Designing an antibody Fv against YqzC

The target is the uncharacterized protein YqzC from Bacillus subtilis.

Target sequence: AVKDNKTVTEQDVNNYLDSKKLVSVNRDEYQKLLDSKEKSLNNDSGSDTKSDKVKTYKLTIKDGMSTADVSAILEKEGIISSAQDFNDYVIDAGYHKEIRAGEFKVKSDMSFKKIVKTLTR

Starting heavy chain (HC) and light chain (LC), each numbered sequentially: VH: QVQLVQSGAEVKKPGASVKVSCKASGYTSANYAINWVRQAPRQGLEWMGMIVLDDGDTRYAQKFKDRVTMTRDTSTSTVYMELSSLRSEDTAVYYCARLRLSRSYGRSGNYWGQGTLVTVSS VL: DIVMTQTPLSLSVTPGQPASISCRSSESLLYEDGYNYLYWYLHKPGQPPQLLIYLASYRYSGVPDRFSGSGSGTDFTLKISRVEAEDVGVYYCMQSLDLPPTFGGGTKVEIK

This is the structural model for those sequences.
């Protein structure tokens, strides 16, 4: 027997997206946009002005905090520009279980490596 | 898209060293780790270590730490794995890989080289 | 090191039938962020390993929906709802919660 399905037209989808102030993109195009953003943030070192406005922050890490929690704090306090990028780095490089509870001094001009080494020593 | 291209197959004698290259092309981020994984004939997959391209930081499996050296050349986006004091049990296909282990937007970013066969025989 | 134990060692499956592979870890893979750091790979001869499932239950880009992962803590399962000829190969689980990342021993899937 034919299943009882309502056919959704392209117009129906477009109307719904418009009513929510959204647009559609395919997954590959979305990933390309994310990759372009990541490349721009990581490869544009010649115009970086980080040294002009260095911020120092005393980070407190409590037992039970995840790397995502720590990354969010670092972004909120202006130490890093992207919590997602830092969290991905920490996990992909295998440091996520090595970050210790305690108090740490971090600066906005530190590389991801230097921040991680600070939080794991 | 990102591609990892490895150097060609090698035949070595016991006691020698081998150096396998892995060049990243396409879009790449310097803030990622390149892992090395091998598979000997009729064996499972075995992680050897990783190197972070941006800063050259390395993490080695304990089994290999006295015999493996991983280095990088950021100007060519190339990493190297050198394994010394080769033995016949080091005969394997060696893979470099960029692994995306976290959840993030864009459910991609996991890339493997084509593999490099290293044969150690007398 | 976290020891990963896969069962069975091999499966011979009639095309179109389901397959199920078990992976157990010697320690919990659940991290503070709520994710299980468990990954499923398919390795075919002459090709590099292909990621199928990441973080226990998420399908990697381009992986057909006949593949699903489940489980938490120390017990994990990969299911293939309808095995096809292209699914033949050796399946590995891998943990990456703690260094070194470690692989299960593999499960060979064949068509009978």
């Amino acid at each position: 027997a034919v299943k009882d399905n309502k056919t959704v037209t392209e117009q129906d989808v477009n109307n719904y997206l418009d009513s929510k102030k959204l647009v559609s993109v395919n997954r590959d195009e979305y990933q390309k946009l994310l990759d372009s953003k990541e490349k721009s943030l990581n490869n544009d070192s010649g115009s970086d002005t980080k040294s002009d406005k260095v911020k120092t922050y005393k980070l407190t890490i409590k037992d039970g905090m995840s790397t995502a929690d720590v990354s969010a704090i670092l972004e909120k306090e202006g130490i890093i520009s992207s919590a997602q990028d830092f969290n991905d780095y920490v996990i992909d490089a295998g440091y996520h279980k090595e970050i210790r509870a305690g108090e740490f001094k971090v600066k906005s001009d530190m590389s991801f490596k230097k921040i991680v080494k600070t939080l794991t020593r | 898209q990102v591609q990892l291209v490895q150097s060609g197959a090698e035949v070595k004698k016991p006691g020698a060293s081998v150096k396998v290259s892995c060049k990243a092309s396409g879009y790449t981020s310097a803030n990622y780790a390149i892992n090395w994984v091998r598979q000997a004939p009729r064996q499972g997959l075995e992680w050897m270590g990783m190197i972070v391209l941006d800063d050259g930081d390395t993490r080695y499996a304990q089994k290999f730490k006295d015999r493996v050296t991983m280095t990088r050349d950021t100007s060519t986006s190339t990493v190297y794995m050198e394994l010394s004091s080769l033995r016949s049990e080091d005969t394997a296909v060696y893979y470099c890989a960029r692994l995306r282990l976290s959840r993030s937007y864009g459910r991609s970013g996991n890339y493997w080289g084509q593999g490099t066969l290293v044969t150690v025989s007398s | 090191d976290i020891v990963m134990t896969q069962t069975p060692l091999s499966l011979s499956v009639t095309p179109g039938q389901p397959a199920s592979i078990s992976c157990r870890s010697s320690e919990s893979l659940l991290y503070e962020d709520g994710y299980n750091y468990l990954y499923w790979y398919l390795h075919k001869p002459g090709q590099p390993p292909q990621l199928l499932i990441y973080l226990a239950s998420y399908r990697y880009s381009g992986v057909p929906d006949r593949f699903s992962g489940s489980g938490s803590g120390t017990d994990f399962t990969l299911k293939i709802s309808r095995v096809e000829a292209e699914d033949v190969g050796v399946y590995y689980c891998m943990q990456s919660l703690d260094l070194p990342p470690t692989f299960g021993g593999g499960t060979k899937v064949e068509i009978k």

All structures here are predicted, and every binding outcome is computed from them rather than measured.

What happens when the starting design, our first reference, takes HC Ser108Leu, LC Asp33Asn and LC Leu99Gln? HC Ser108 has no steady contact, LC Asp33 grazes target Ser66 and Ile91, and LC Leu99 rests on target Gly94. The modelled interaction gets weaker, and the reference stays. The antibody sits differently, with LC Asn33 hydrogen bonding to target Asp88 and LC Gln99 finding no partner. Losing the leucine's nonpolar contact may contribute.

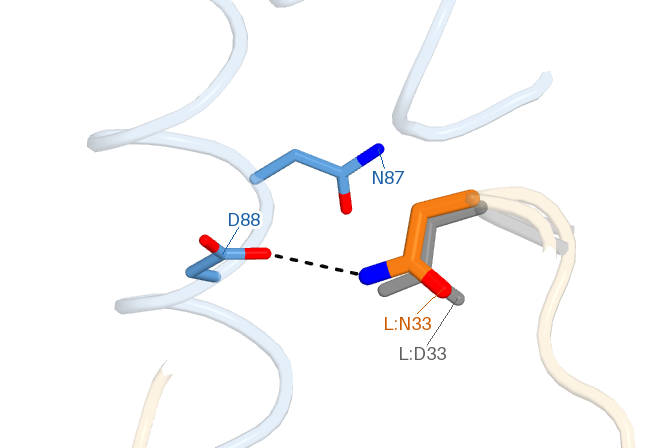
LC Asp33Asn with target Asn87 and Asp88, showing the old side chain in gray overlaid on the new pose, the new one in orange and the target in blue. These views use one predicted model apiece and draw its polar contacts as dashes; the text counts only contacts that most of the models share.

How do HC Asp55Trp and Ser104Thr fare? In CDR-H2, Asp55 hydrogen bonds to target Tyr89 and lies against Lys113, while Ser104 in CDR-H3 touches target Gln84. Predicted affinity falls, so neither is kept. HC Trp55 meets target Tyr95 and Lys117, and HC Thr104 bonds to target Asp88. HC Asp57 loses its bonds to those same Tyr95 and Lys117 residues, suggesting that the bulky ring displaces a useful neighbor.

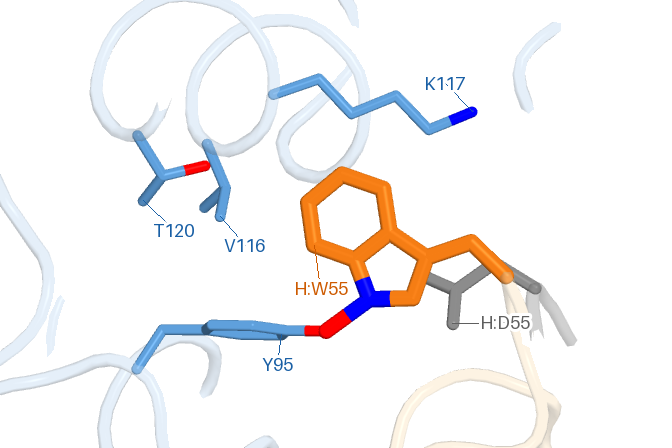
HC Asp55Trp with target Tyr95, Val116, Lys117 and Thr120.

What follows from HC Tyr27Asn, Ala33Met and Asp55Glu? In CDR-H1, Tyr27 has no steady partner and Ala33 only brushes target Asp92 and Ala93; HC Asp55 bonds to target Tyr89. Predicted affinity is about the same, and the reference stands. HC Met33 fits against target Tyr89, Asp92 and Ala93, but the longer HC Glu55 loses the hydrogen bond. The gain and loss may cancel.

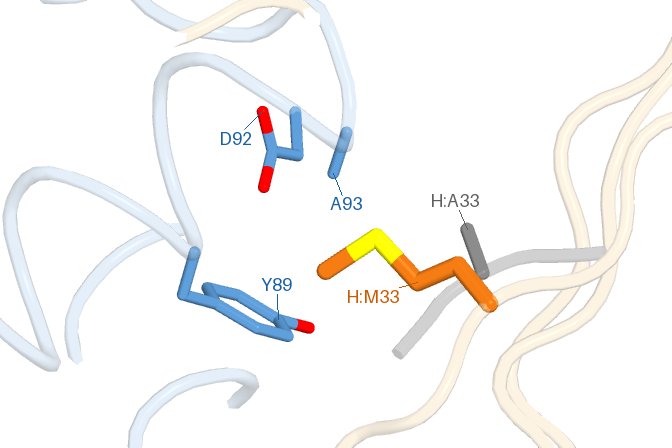
HC Ala33Met with target Tyr89, Asp92 and Ala93.

What is the effect of HC Val52Ile with Ser102Asn? HC Val52 skims target Tyr89 and Ala93, and HC Ser102 hydrogen bonds to target Asp88 while touching Ile91. This design is predicted to bind far more weakly and is set aside. It has no reliable placement on the target, so contacts cannot show which of the larger side chains is responsible.

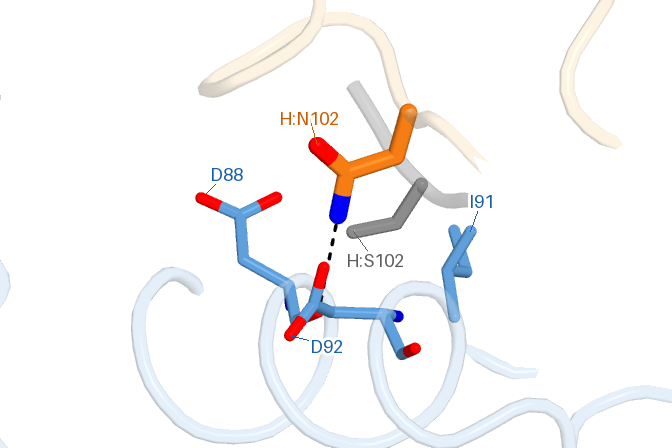
HC Ser102Asn with target Asp88, Ile91 and Asp92.

Where do HC Arg100His, HC Ser104Tyr and LC Leu97Phe lead? HC Arg100 forms a salt bridge with target Asp92, HC Ser104 touches target Gln84, and LC Leu97 contacts target His96 and Lys97. The modelled interaction is essentially unchanged, and nothing carries forward. HC His100 loses the bridge, while both new aromatic residues keep their predecessors' partners. LC Phe97 bonds to target His96 through its backbone, which probably makes the side chain easier to exchange. A new bridge from HC Arg103 to target Glu10 may offset the loss.

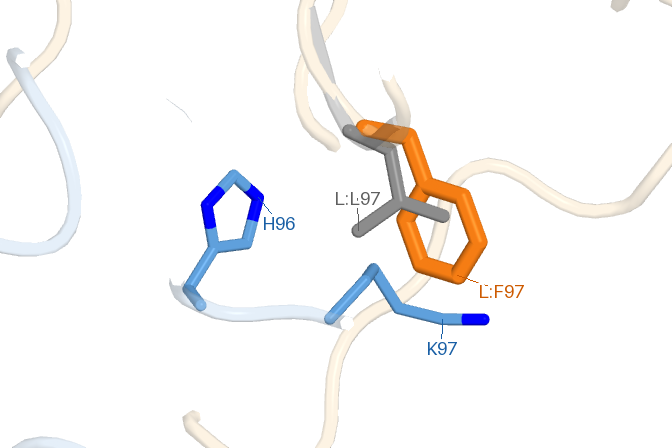
LC Leu97Phe with target His96 and Lys97.

How does CDR-H3 respond to HC Arg100Val and Tyr105Ile? The arginine pairs with target Asp92, and the tyrosine has no lasting contact. The step is computed to be strongly unfavorable and is dropped. No dependable pose emerges. Removing the charge pair is a tempting explanation, but the histidine variant also loses it at no net cost.

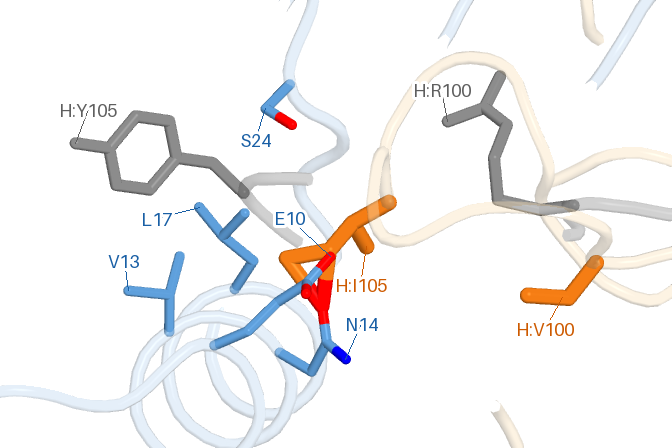
HC Tyr105Ile and Arg100Val with target Glu10, Val13, Asn14 and Leu17.

What if HC Ser102Asn is paired with Tyr105Ile? The serine contacts target Asp88 and Ile91, while the tyrosine has no regular partner. Predicted affinity stays about level, leaving the reference in place. HC Asn102 keeps those contacts and adds a hydrogen bond to target Asp92, though LC Tyr37 loses target Ile91. Both substitutions have appeared in steep predicted losses, so their effects seem to depend on what accompanies them.

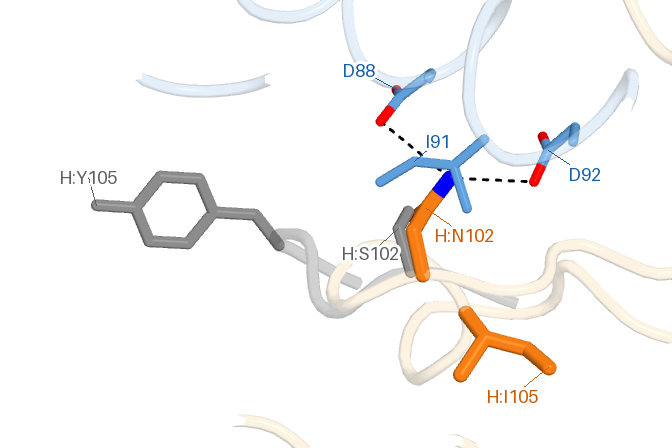
HC Ser102Asn and Tyr105Ile with target Asp88, Ile91 and Asp92.

What comes of HC Leu99His, HC Ser104Met and LC Ser96Tyr? HC Leu99 grazes target Asp92, HC Ser104 touches target Gln84, and the LC Ser96 backbone bonds to target His96. The result is expected to be a much weaker binder and is discarded. Its pose is uncertain. Larger side chains in both CDR3 loops might crowd the interface, but no single culprit can be identified.

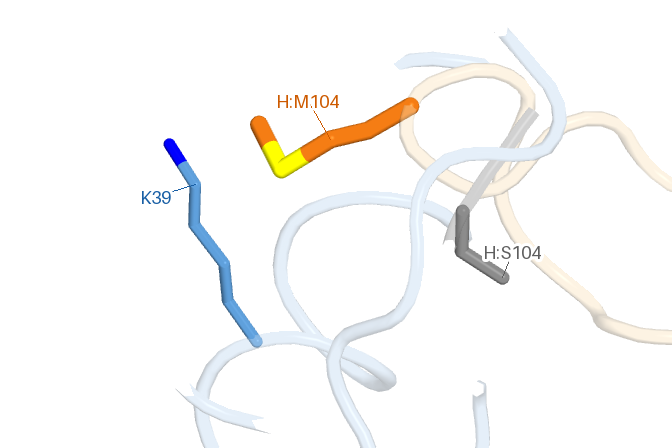
HC Ser104Met with target Lys39.

How about HC Tyr27Arg with Arg59Trp? HC Tyr27 makes no steady contact, whereas Arg59 in CDR-H2 lies against target Tyr95 and forms a salt bridge with Glu98. Predicted affinity falls sharply, and the reference holds. The complex has no trustworthy arrangement. Tryptophan cannot replace arginine's charge opposite the glutamate, which is one plausible cause.

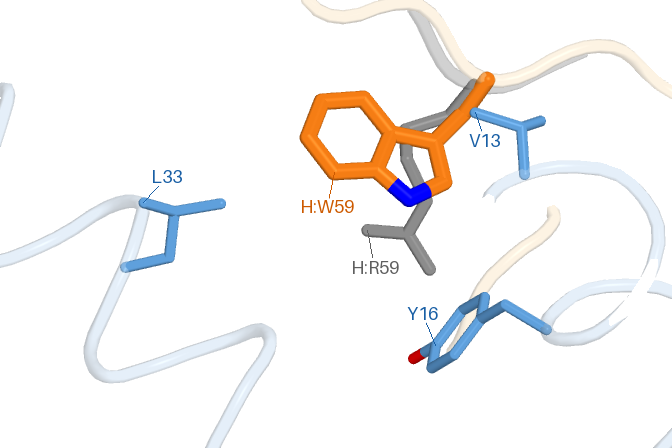
HC Arg59Trp with target Val13, Tyr16 and Leu33.

What do HC Ala30Thr and Ala33Asn do in CDR-H1? HC Ala30 has no stable contact, and HC Ala33 only just reaches target Asp92 and Ala93. The modelled interaction gets stronger, and this design becomes the reference. HC Asn33 hydrogen bonds to the backbone of target Asp92, and HC Leu101 settles against the same residue. Since HC Thr30 still has no partner, the new amide is the likelier contributor, although it is not tested alone.

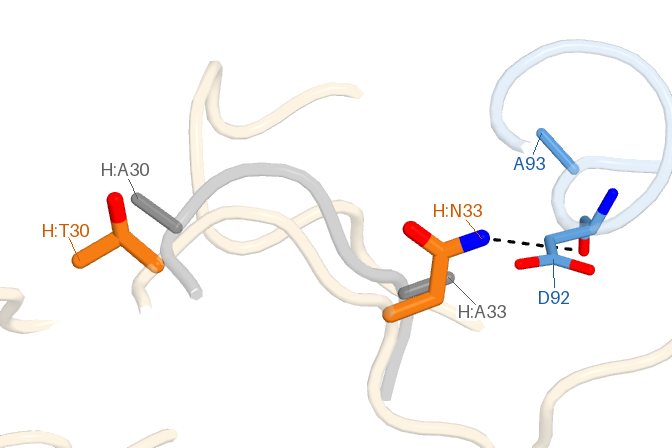
HC Ala33Asn and Ala30Thr with target Asp92 and Ala93.

How does this reference take HC Asn31Lys and Arg100Val? HC Asn31 lacks a steady partner, and HC Arg100 now bridges to both target Asp88 and Asp92. The pair is computed to be highly unfavorable and is not retained. HC Lys31 bonds to target Ser45, but HC Val100 holds nothing. The backbone bond from HC Leu101 to target Asp92 and the bridge from HC Asp57 to target Lys117 also disappear, suggesting a broader loosening.

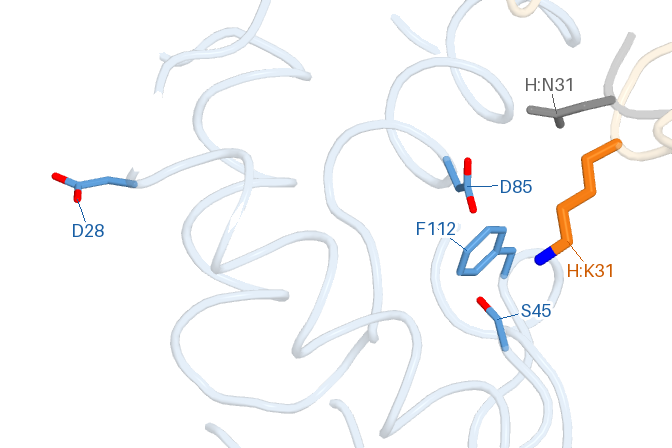
HC Asn31Lys with target Asp28, Ser45, Asp85 and Phe112.

What results from combining HC Arg100Val, Ser102Asn and Arg107Ser? HC Arg100 and Ser102 both engage target Asp88 and Asp92, while HC Arg107 has no consistent contact. The modelled interaction gets far weaker, so the reference remains. There is no convincing pose to inspect. Taking two positive charges from a loop that faces an acidic helix could play a part.

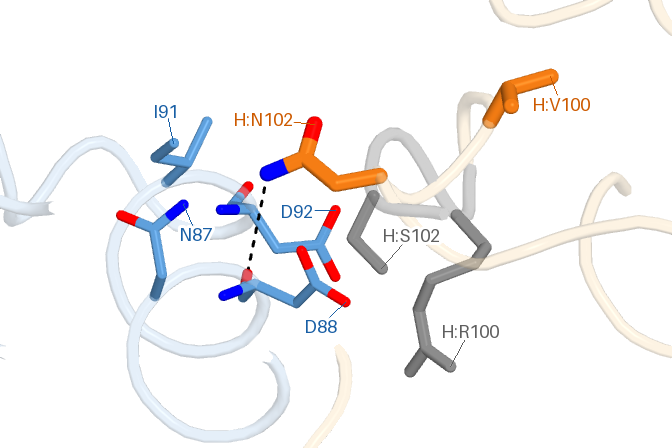
HC Ser102Asn and Arg100Val with target Asn87, Asp88, Ile91 and Asp92.

What happens with HC Met50Tyr, HC Arg59Phe and LC Leu97Glu? HC Met50 rests on target Ala93, HC Arg59 engages target Ala93, Tyr95 and Glu98, and LC Leu97 meets target His96 and Lys97. Predicted affinity falls steeply, and all three are left behind. The antibody cannot be placed with confidence. This again hints that an aromatic ring is a poor substitute for HC Arg59, though other substitutions accompany it both times.

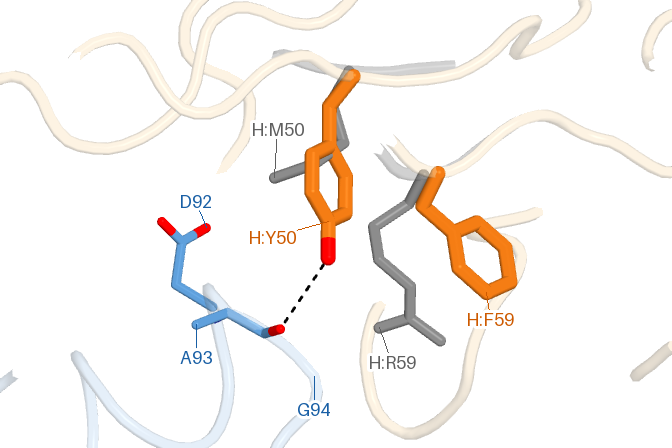
HC Arg59Phe and Met50Tyr with target Asp92, Ala93 and Gly94.

What if HC Arg100Val comes with Leu101Phe? The arginine bridges to target Asp88 and Asp92; the leucine touches Asp92 and bonds to it through its own backbone. This design is predicted to bind more tightly and becomes the reference. HC Val100 merely brushes target Asp92, HC Phe101 preserves the leucine's contacts, and HC Ser102 gains a hydrogen bond to that aspartate. The phenylalanine may help the loop adopt a shape that can spare the salt bridges, but the contacts do not fully explain the gain.

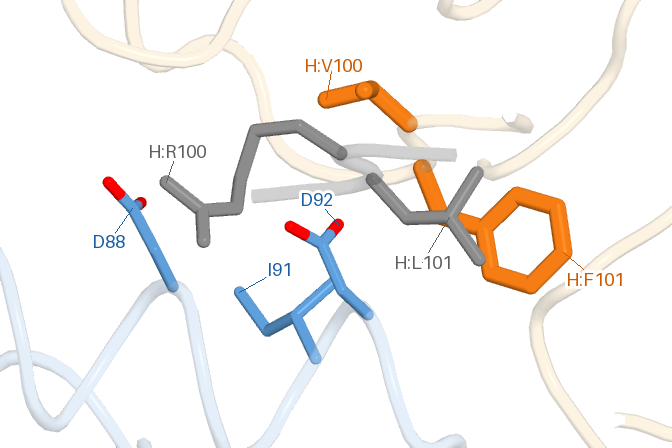
HC Leu101Phe and Arg100Val with target Asp88, Ile91 and Asp92.

Where do HC Asn33Ala, Ser102Thr and Tyr105Ile take the design? HC Asn33 bonds to the backbone of target Asp92, HC Ser102 bonds to target Asp88 and Asp92, and HC Tyr105 skims target Gln84. The variant is expected to be a far weaker binder and is dropped. HC Ala33 still contacts target Asp92 and HC Ile105 touches target Asp88, but HC Thr102 and Phe101 both lose hold of Asp92. Disruption around that aspartate is the likely cost.

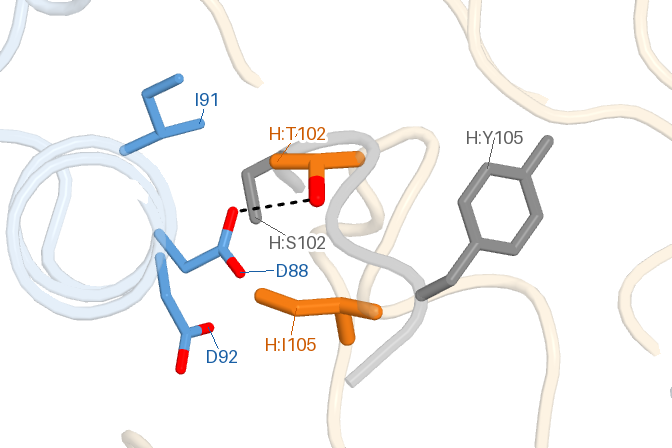
HC Ser102Thr and Tyr105Ile with target Asp88, Ile91 and Asp92.

How do HC Asn31Lys, Val52Ile and Asp54Ser fare together? HC Asn31 has no steady contact, HC Val52 now lies against target Tyr89, and HC Asp54 grazes that ring. Predicted affinity rises, and all three enter the reference. HC Lys31 forms a salt bridge with target Asp85, HC Ile52 covers target Tyr89 and Ala93, and HC Ser54 stays peripheral. The added charge pair and fuller packing plausibly outweigh a lost bond from HC Asp57 to target Tyr95. The lysine and isoleucine each appear in an earlier rejected design, so context probably matters.

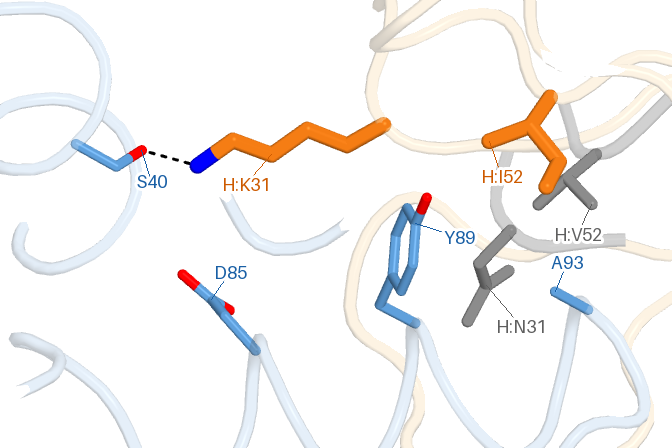
HC Val52Ile and Asn31Lys with target Ser40, Asp85, Tyr89 and Ala93.

What is the effect of HC Arg103Ala, HC Gly106Ala and LC Asp98Glu? Neither HC residue has a steady partner, and LC Asp98 sits near the like charge of target Glu98. The step is computed to be favorable, and all three are kept. LC Glu98 lies against target Lys97, and HC Asp57 gains a salt bridge to target Lys113. Reduced charge repulsion may help; the alanines make no lasting contact, so any contribution from them is probably indirect.

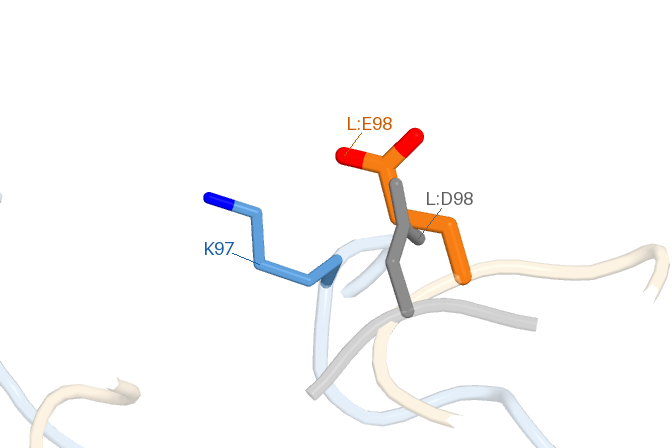
LC Asp98Glu with target Lys97.

This last reference is the best design overall and is predicted to bind far more tightly than the start, with a confidently modelled interface. It carries HC Ala30Thr, Asn31Lys, Ala33Asn, Val52Ile, Asp54Ser, Arg100Val, Leu101Phe, Arg103Ala and Gly106Ala, plus LC Asp98Glu.

Final sequence: VH: QVQLVQSGAEVKKPGASVKVSCKASGYTSTKYNINWVRQAPRQGLEWMGMIILSDGDTRYAQKFKDRVTMTRDTSTSTVYMELSSLRSEDTAVYYCARLVFSASYARSGNYWGQGTLVTVSS VL: DIVMTQTPLSLSVTPGQPASISCRSSESLLYEDGYNYLYWYLHKPGQPPQLLIYLASYRYSGVPDRFSGSGSGTDFTLKISRVEAEDVGVYYCMQSLELPPTFGGGTKVEIK

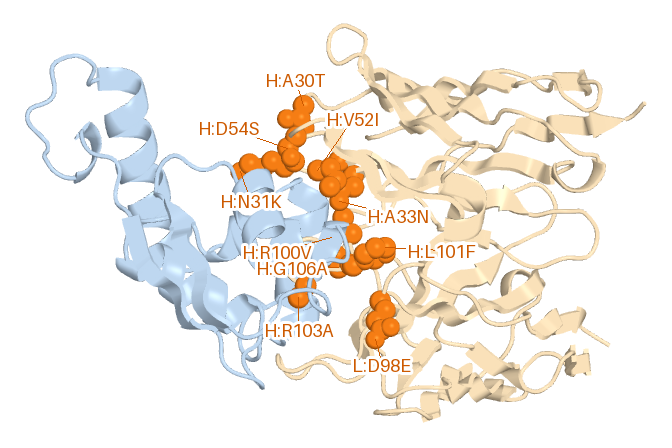
The final complex, with the target in pale blue, the binder in pale orange and side chains that differ from the start as orange spheres.

The predictions favor a binder that meets the target's acidic helix with well-placed polar groups: lysine at HC 31 for target Asp85, asparagine at HC 33 for the backbone of target Asp92, and a small hydrogen bonding serine at HC 102 for target Asp88 and Asp92, supported by the backbone of HC Phe101. Nonpolar HC Met50 and Ile52 cover the neighboring target patch of Ala93 and Tyr89.

Around this center, the favored designs keep aspartate at HC 55 for target Tyr89, an acid at HC 57 for target Lys113 and Lys117, and arginine at HC 59 for target Glu98. LC Tyr31, the backbones of LC 96 and 97, LC Glu98 and the nonpolar LC Leu99 hold the target loop from Gly94 to Lys97.

The predictions disfavor combinations that put aromatic rings at HC 50, 55 or 59 or LC 96, or that break the CDR-H3 backbone bonds to target Asp92. Valine at HC 100 is favored only alongside HC Phe101, so those neighboring positions are best judged together.